# Substitutions in a nanobody against a nucleotidyltransferase domain

A helical protein surface that mixes leucines with charged and polar side chains poses a chemical problem: a binder has to cover the hydrophobic parts while leaving each polar group a partner or access to water. Here that surface belongs to a polymerase beta nucleotidyltransferase domain-containing protein, and the binder is a nanobody. All complexes are modeled, and the outcomes are predicted from them rather than measured.

Target sequence: MDRILLNNVFTDEETNALRELKSTLRGLLGNNLVKLVLYGSRVRGDYDTESDIDVAVIIKGLTRELKNQILDVVAEIEIKYLSPLSTLVLSEEDFELLKKRERRIALDIEREGISL

Starting nanobody: QWQLVESGGGLVQAGGSLRLSCTASGFTLGDHNVGWYRQTAGNEREWVAFIDDGGETDYADSVEGRFTISRDNAKNTVYLQMNSLKPEDTAVYYCAAYGGDLERGKLSIYWGQGTPVTVSS

The two are predicted to dock like this:
Amino acid sequence: MDRILLNNVFTDEETNALRELKSTLRGLLGNNLVKLVLYGSRVRGDYDTESDIDVAVIIKGLTRELKNQILDVVAEIEIKYLSPLSTLVLSEEDFELLKKRERRIALDIEREGISL
Amino acid sequence: QWQLVESGGGLVQAGGSLRLSCTASGFTLGDHNVGWYRQTAGNEREWVAFIDDGGETDYADSVEGRFTISRDNAKNTVYLQMNSLKPEDTAVYYCAAYGGDLERGKLSIYWGQGTPVTVSS
Repeated sequence: MDRILLNNVFTDEETNALRELKSTLRGLLGNNLVKLVLYGSRVRGDYDTESDIDVAVIIKGLTRELKNQILDVVAEIEIKYLSPLSTLVLSEEDFELLKKRERRIALDIEREGISL
Repeated sequence: QWQLVESGGGLVQAGGSLRLSCTASGFTLGDHNVGWYRQTAGNEREWVAFIDDGGETDYADSVEGRFTISRDNAKNTVYLQMNSLKPEDTAVYYCAAYGGDLERGKLSIYWGQGTPVTVSS
């Protein structure tokens, strides 16, 4: 039961972009995909039609090369659906470090993130 | 050496049904997550459906409820059952096997050659 379907927060194009992003990243990364979550204003309910769609991708074994390829995938989907996706890509190790240091971005993802 | 071959496309009347097949040779398709895409002339390929190696599925909104993706690993094949077809489903349909070497940070999608589907009104 995915909260995204319950909110009417997203247009049809945005919903399709998020579904394709989910399937593509699951396809490419398999078990190395630790988290794929929505966060930010769209999740909090304090958004407007121009608000960013904030997506966090947390991955085992992230390298700079893999990050660039993931961002290329995101960019292709953004173009297909004309739906900007503000995407943060982090390694599991860096995400855990940000949580340990109580950094706002990691707390927002952990406490309010909705899994795709 | 590695090949994906789509089949089952053709001409069908609106409201009709087709079953597409995507069969792999040279590798084990059951080890891969698989997607179906479609493309019309002059446009980018559009994602349609997804099935992971454990059988979990997802669909684009435009086809959900009408299309069903499934896999038969014994036949090294993934299917797309397309029901209640509409003229806007007319496209060349491609299957894609997701792959690559994650230890080396390499992501790859392996594509078939496509099978055309025409839905007449």

Numbering is sequential along each chain and follows no antibody scheme. Each variant is made from, and compared with, the best design so far.

## Y98T/G105M

In the binder's CDR3, Y98 rests against target T24, G27 and L28, while the backbone of G105 hydrogen-bonds to target Q69. Replacing them with threonine and methionine is computed to be highly unfavorable. The model yields no reliable binding arrangement. Loss of the aromatic ring is a plausible cause, but the two effects cannot be separated.

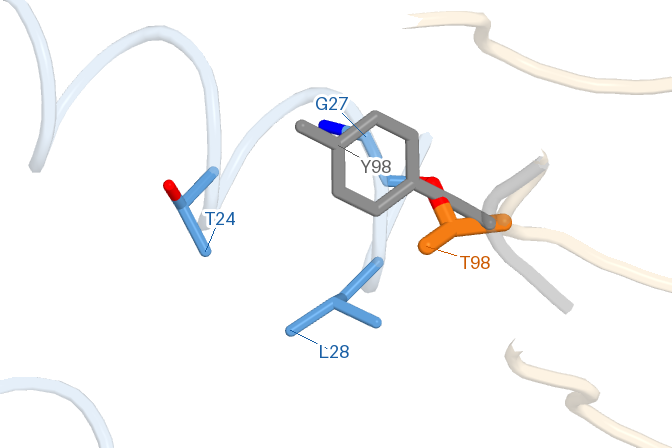
Y98T is laid onto the earlier pose near target T24, G27 and L28, with the old side chain gray, the new one orange and target residues blue. Only one of the repeated predictions is pictured each time, with dashes for its possible hydrogen bonds; the discussion ignores those that don't recur across predictions.

## G105N

Asparagine replaces binder G105, whose only contact is the backbone bond to target Q69. This variant outperforms the start in silico and is carried forward. N105 retains that bond, adds one to target T63 and lies against T63, E65 and L66. Binder L107 also gains contact with target L29. The amide probably suits this spot by supplying both packing and a polar partner.

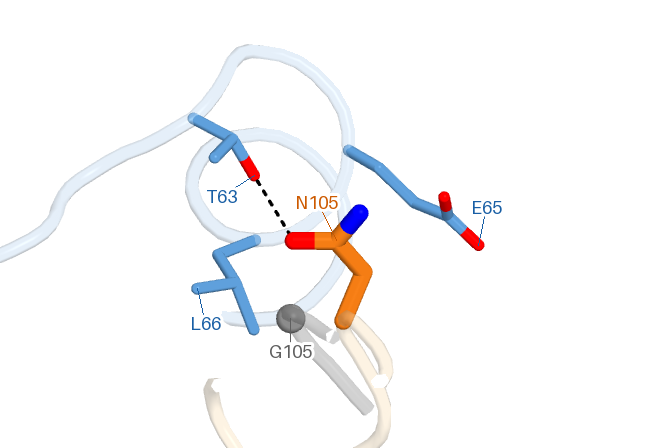
G105N is shown with target T63, E65 and L66.

## Y59D

Y59 in CDR2 hydrogen-bonds to target R19 through its backbone. Aspartate here leaves predicted affinity about the same and is not kept. D59 has no persistent target contact, which suggests that the tyrosine ring contributes little to the interface.

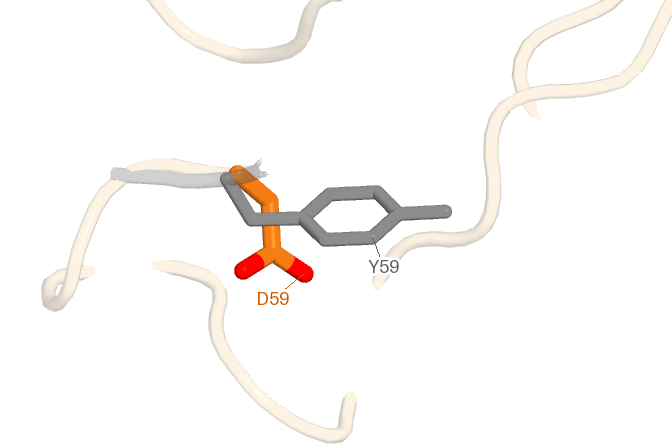
Y59D is shown with the old binder laid onto the new pose and no target residue close enough to draw.

## D52F

Binder D52, in CDR2, forms a salt bridge with target R26. Phenylalanine in its place is expected to reduce affinity. The ring meets target R26 and G30, and the pose shifts. Binder Y37 and D58 gain contacts, but N33 loses its bond to the target's R26 backbone and its packing against G27, and binder R45 loses its bond to target K80. The new packing apparently cannot repay the lost polar interactions.

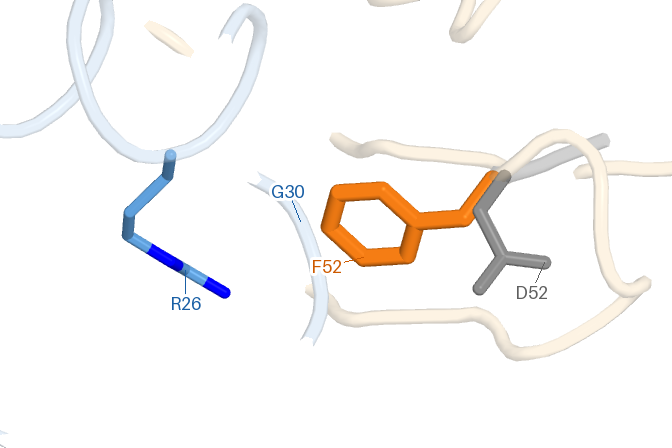
D52F appears beside target R26 and G30, with the old binder laid onto the new pose.

## F50P

The ring of F50 in CDR2 covers target S23, R26 and G27. The proline variant is far inferior by the score, and its placement on the target is uncertain. Proline removes a broad packing surface and a backbone NH, so both the contact and the local fold may suffer.

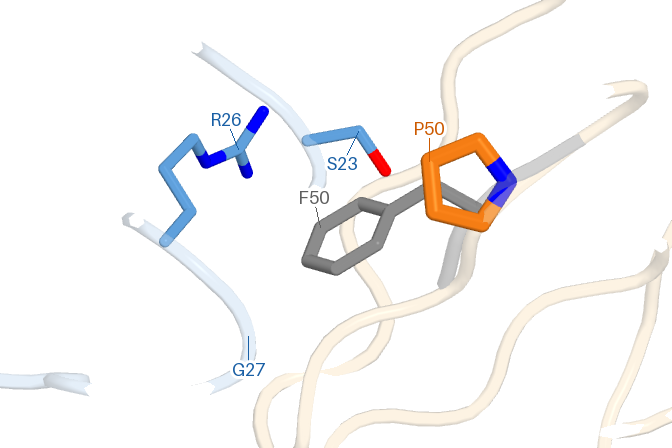
F50P is overlaid on the earlier pose beside target S23, R26 and G27.

## L102F

L102 in CDR3 touches target N32 and L66. With phenylalanine, the design performs about equally in silico, so leucine stays. F102 additionally reaches target L29 and I59, and binder Y98 gains contact with target T24. The contacts do not explain why this wider coverage brings no advantage.

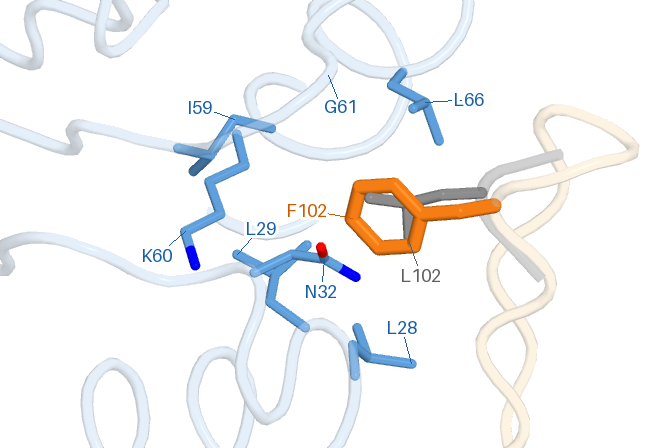
L102F is shown among target residues including L29, N32, I59 and L66.

## N105D

Binder N105 hydrogen-bonds to target T63 and Q69 and lies against E65 and L66. Exchanging its amide for the carboxylate of aspartate is computed to be unfavorable. D105 preserves the hydrogen bonds but loses contact with target L66. Because the two side chains have nearly the same shape, the likely problem is a negative charge beside target E65.

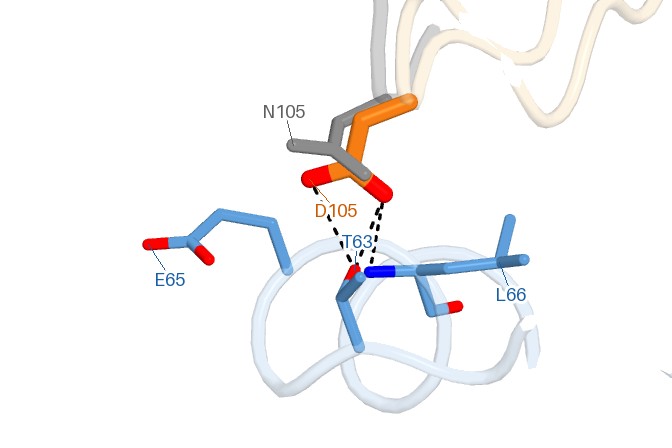
N105D is shown next to target T63, E65 and L66.

## G99V/L102V

Two CDR3 residues become valine: G99, which grazes target L28, and L102, which contacts target N32 and L66. The pair is expected to enhance affinity, and both join N105 in the best design so far. V99 still only grazes L28, while V102 adds target G61 to the leucine's contacts. Replacing glycine might stiffen the loop, but this variant alone cannot assign credit to either substitution.

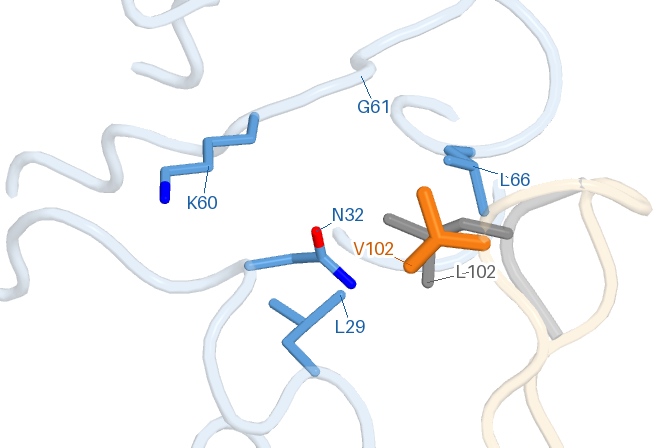
L102V is shown with target L29, N32, K60, G61 and L66.

## K106L/I109R

In CDR3, K106 lightly brushes target L66 and Q69, and I109 has similarly faint contact with target T24 and L28. With leucine and arginine in their places, the design underperforms badly in silico. L106 remains peripheral, and R109 forms a salt bridge with target E76. Binder E64 also pairs with target R3, but binder D58 loses its salt bridge to K22 and binder Y98 its hydrogen bond to S23. Those losses, or an altered loop shape, may outweigh the new charge pairs.

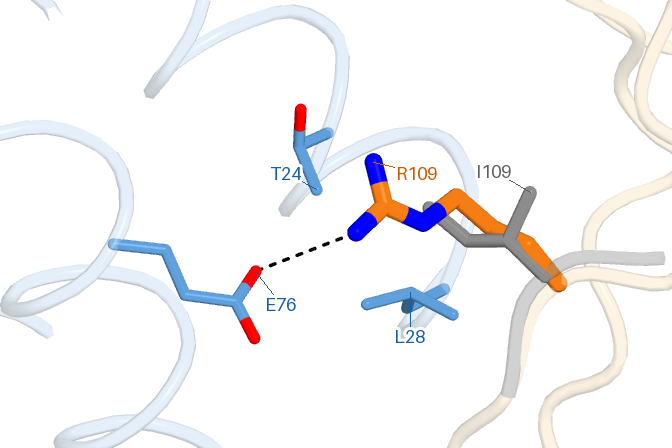
I109R is shown with target T24, L28 and E76.

## N33H

N33 in CDR1 hydrogen-bonds to the backbone of target R26 and G27 and sits against G27. Histidine here is expected to reduce affinity sharply. No dependable pose emerges. Backbone partners have little freedom to adjust, so a bulkier ring probably cannot reproduce the amide's bonding geometry.

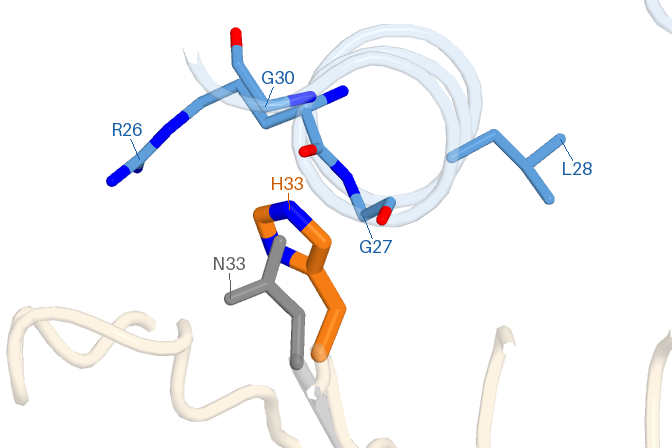
N33H is placed on the earlier pose near target R26, G27, L28 and G30.

## E56D

E56 in CDR2 makes only marginal contact with target R26 in the best design so far. Shortening it to aspartate is computed to be neutral, and glutamate is retained. D56 does form a salt bridge with R26. It may add little because binder D52 already offers that arginine a negative charge.

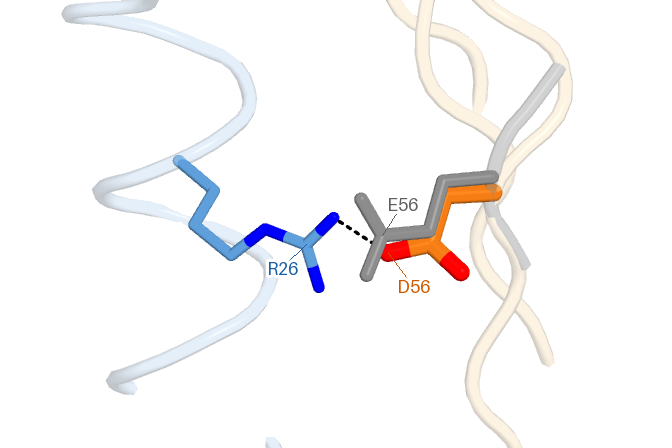
E56D is shown beside target R26.

## Y59M

Binder Y59 has no lasting target contact at this stage. The methionine variant is level by the score and is set aside. M59 makes a backbone hydrogen bond to target R19, and binder Y98 gains contact with target T24. As with aspartate, the side chain seems to matter little, consistent with a position that interacts through its main chain.

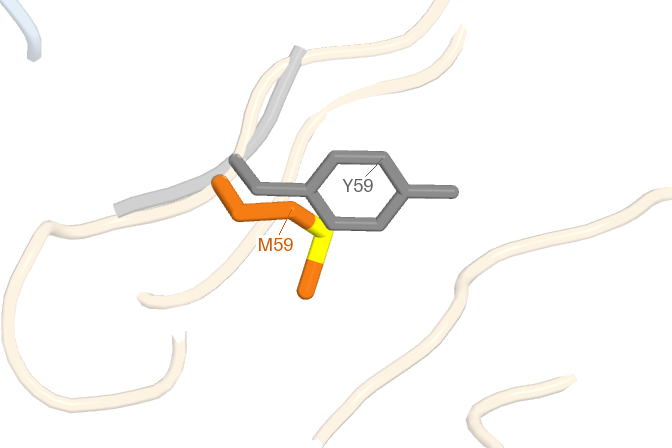
Y59M is shown with no target residue near enough to draw.

## Y98H

Binder Y98 now hydrogen-bonds to target S23 and lies over G27 and L28. Histidine at this position underperforms by a wide margin in silico. The complex cannot be modeled with confidence. Although aromatic and polar, histidine is shorter and less hydrophobic, and may be unable to reach the serine while covering the leucine.

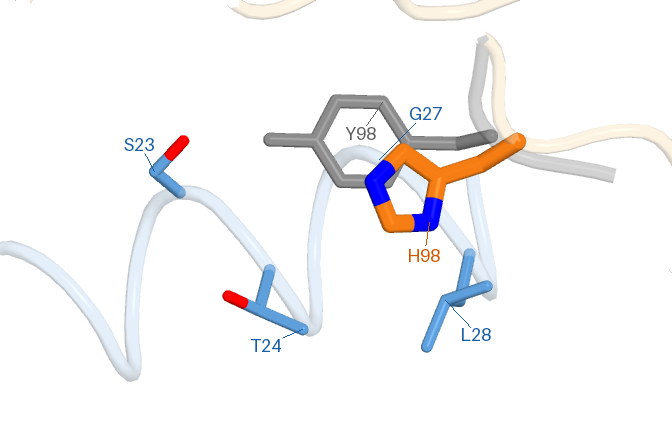
Y98H is superimposed on the earlier pose with target S23, T24, G27 and L28.

## S108W

S108 in CDR3 only skims target L28. Introducing tryptophan is computed to be strongly unfavorable, and no trustworthy pose results. The large indole may crowd the interface or its own loop, since a faint contact need not mean there is room to fill.

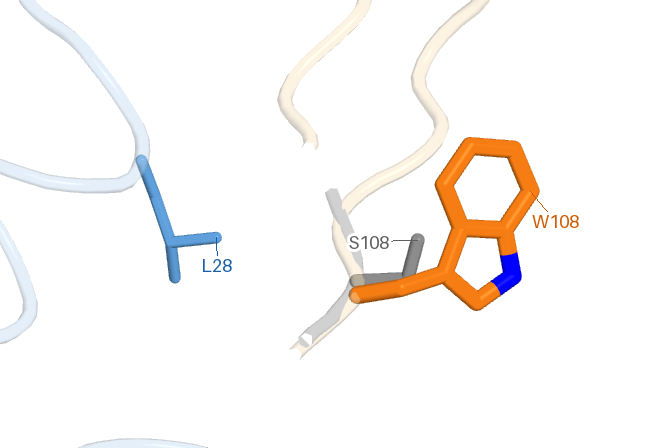
S108W is shown near target L28.

## G100A

Alanine adds a methyl group to binder G100, a CDR3 residue at the edge of contact with target L28. The variant is markedly inferior by the score. A100 still hardly meets L28, but binder V102 loses its packing against target N32, G61 and L66. Glycine probably permits a backbone conformation that brings this part of the loop to the target.

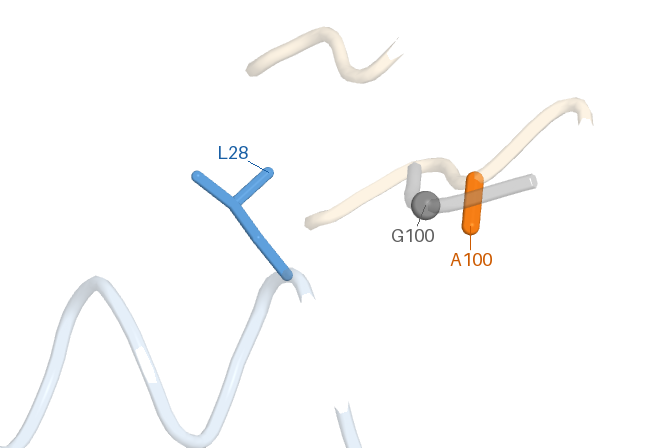
G100A is shown beside target L28.

## D58Q/Y98H

D58 in CDR2 forms a salt bridge with target K22, and binder Y98 engages target S23, G27 and L28. Changing them to glutamine and histidine is expected to reduce affinity greatly. The model finds no convincing placement. Y98H alone already has this effect, so the contribution of D58Q is unknown, beyond its failure to compensate.

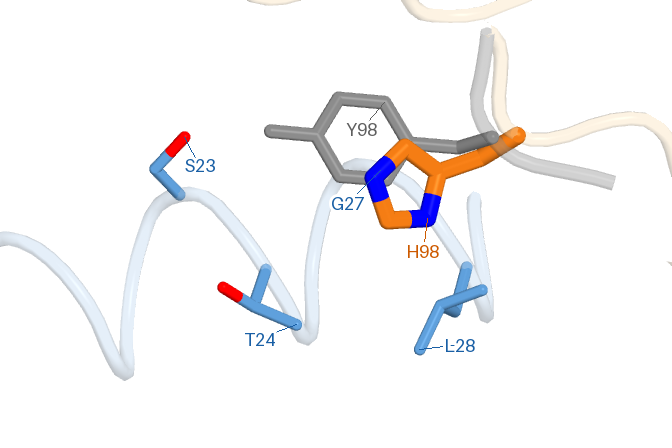
Y98H from the paired variant is laid onto the earlier pose near target S23, T24, G27 and L28.

## Y98W

Tryptophan puts a larger ring system where binder Y98 bonds to target S23 and covers G27 and L28. It underperforms severely in silico, leaving the binding arrangement unresolved. With both smaller and larger rings disfavored, the site appears to need tyrosine's particular shape, perhaps together with its hydroxyl.

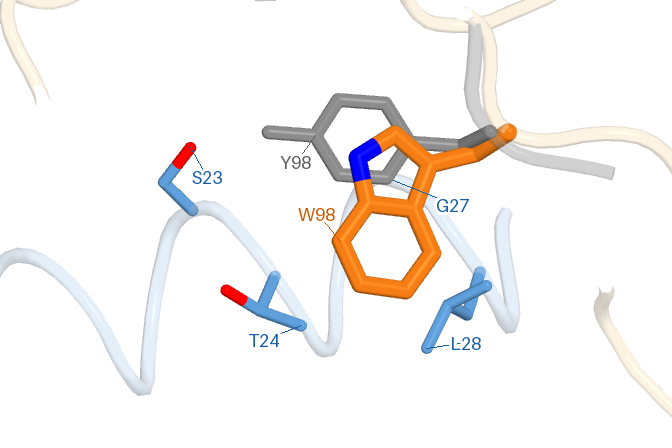
Y98W is overlaid on the earlier pose with target S23, T24, G27 and L28.

## V102F

Binder V102 sits against target N32, G61 and L66. The phenylalanine variant is superior by the score and becomes the best design so far. F102 keeps N32 and L66 and trades G61 for target L29, while binder Y98 loses its hydrogen bond to target S23. Fuller contact with the target's leucines may explain the gain.

Phenylalanine was no better than leucine here when binder position 99 held glycine. The two F102 variants differ only by G99V, which indirectly suggests that V99 helps, perhaps by shaping the loop.

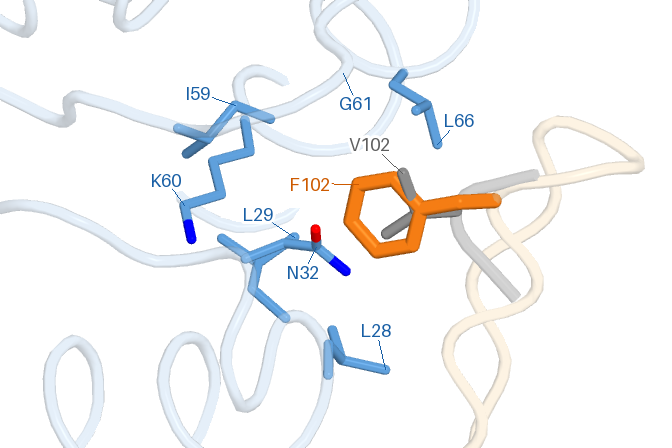
V102F is shown among target residues including L29, N32, G61 and L66.

## F102V/L107F

Binder F102, which contacts target L29, N32 and L66, returns to valine. Phenylalanine replaces binder L107, which nestles against target L28, L29, L66 and Q69 and bonds to Q69 through its backbone. The combination is computed to be very unfavorable and is not kept.

Neither position now reaches target L29, and F107 gains target I70 but loses the backbone bond. Binder W47, F50 and N105 also lose contacts, with target E20, S23 and E65 respectively. The drop exceeds what reversing V102F would suggest, so the ring at 107 probably disturbs the fit as well.

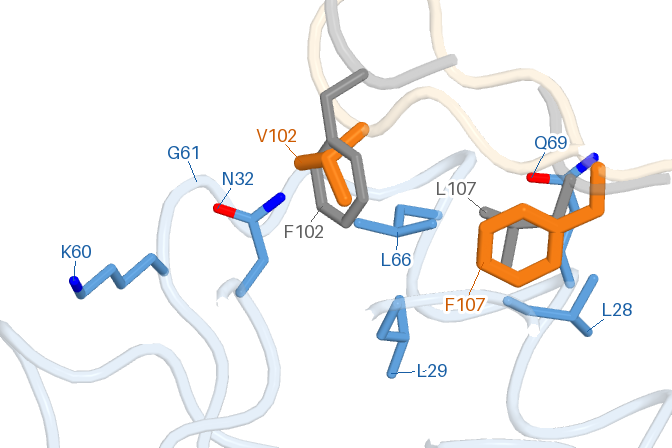
F102V and L107F are shown with target residues including L28, L29, N32, L66 and Q69.

## G99V/L102F/G105N

The best design overall carries these three CDR3 substitutions. It far outperforms the start in silico, and its interface is modeled with confidence.

Final nanobody: QWQLVESGGGLVQAGGSLRLSCTASGFTLGDHNVGWYRQTAGNEREWVAFIDDGGETDYADSVEGRFTISRDNAKNTVYLQMNSLKPEDTAVYYCAAYVGDFERNKLSIYWGQGTPVTVSS

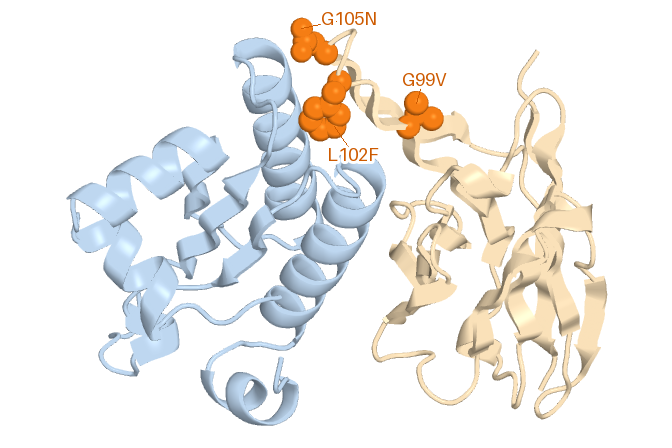
The whole final complex shows the target in pale blue and the binder in pale orange, with the side chains that differ from the start as orange spheres.

## What this target wants from a binder

Along the target helix from R19 to L28, the predictions favor aromatic packing by binder W47, F50 and Y98, with the compact amide of binder N33 bonding to the target backbone. Acidic residues flank this surface: binder D52 pairs with target R26, D58 with target R3 and K22, and D61 with target R19. The roles of W47, D58 and D61 rest on modeled contacts alone.

Around target L28, L29 and L66, the favored CDR3 presents phenylalanine at 102 and leucine at 107, with neutral asparagine at 105 to hydrogen-bond to target T63 and E65. Valine at 99 and glycine at 100 probably support the loop's shape. Binder positions 56 and 59 tolerate the substitutions tried, without predicted benefit.

On the binder, the predictions argue against the tested replacements of N33, F50, D52, Y98 and G100, a negative charge at 105, the K106L/I109R pair, and a bulky ring at 108 or, less certainly, 107. They favor added contacts that leave the existing pose and loop packing intact.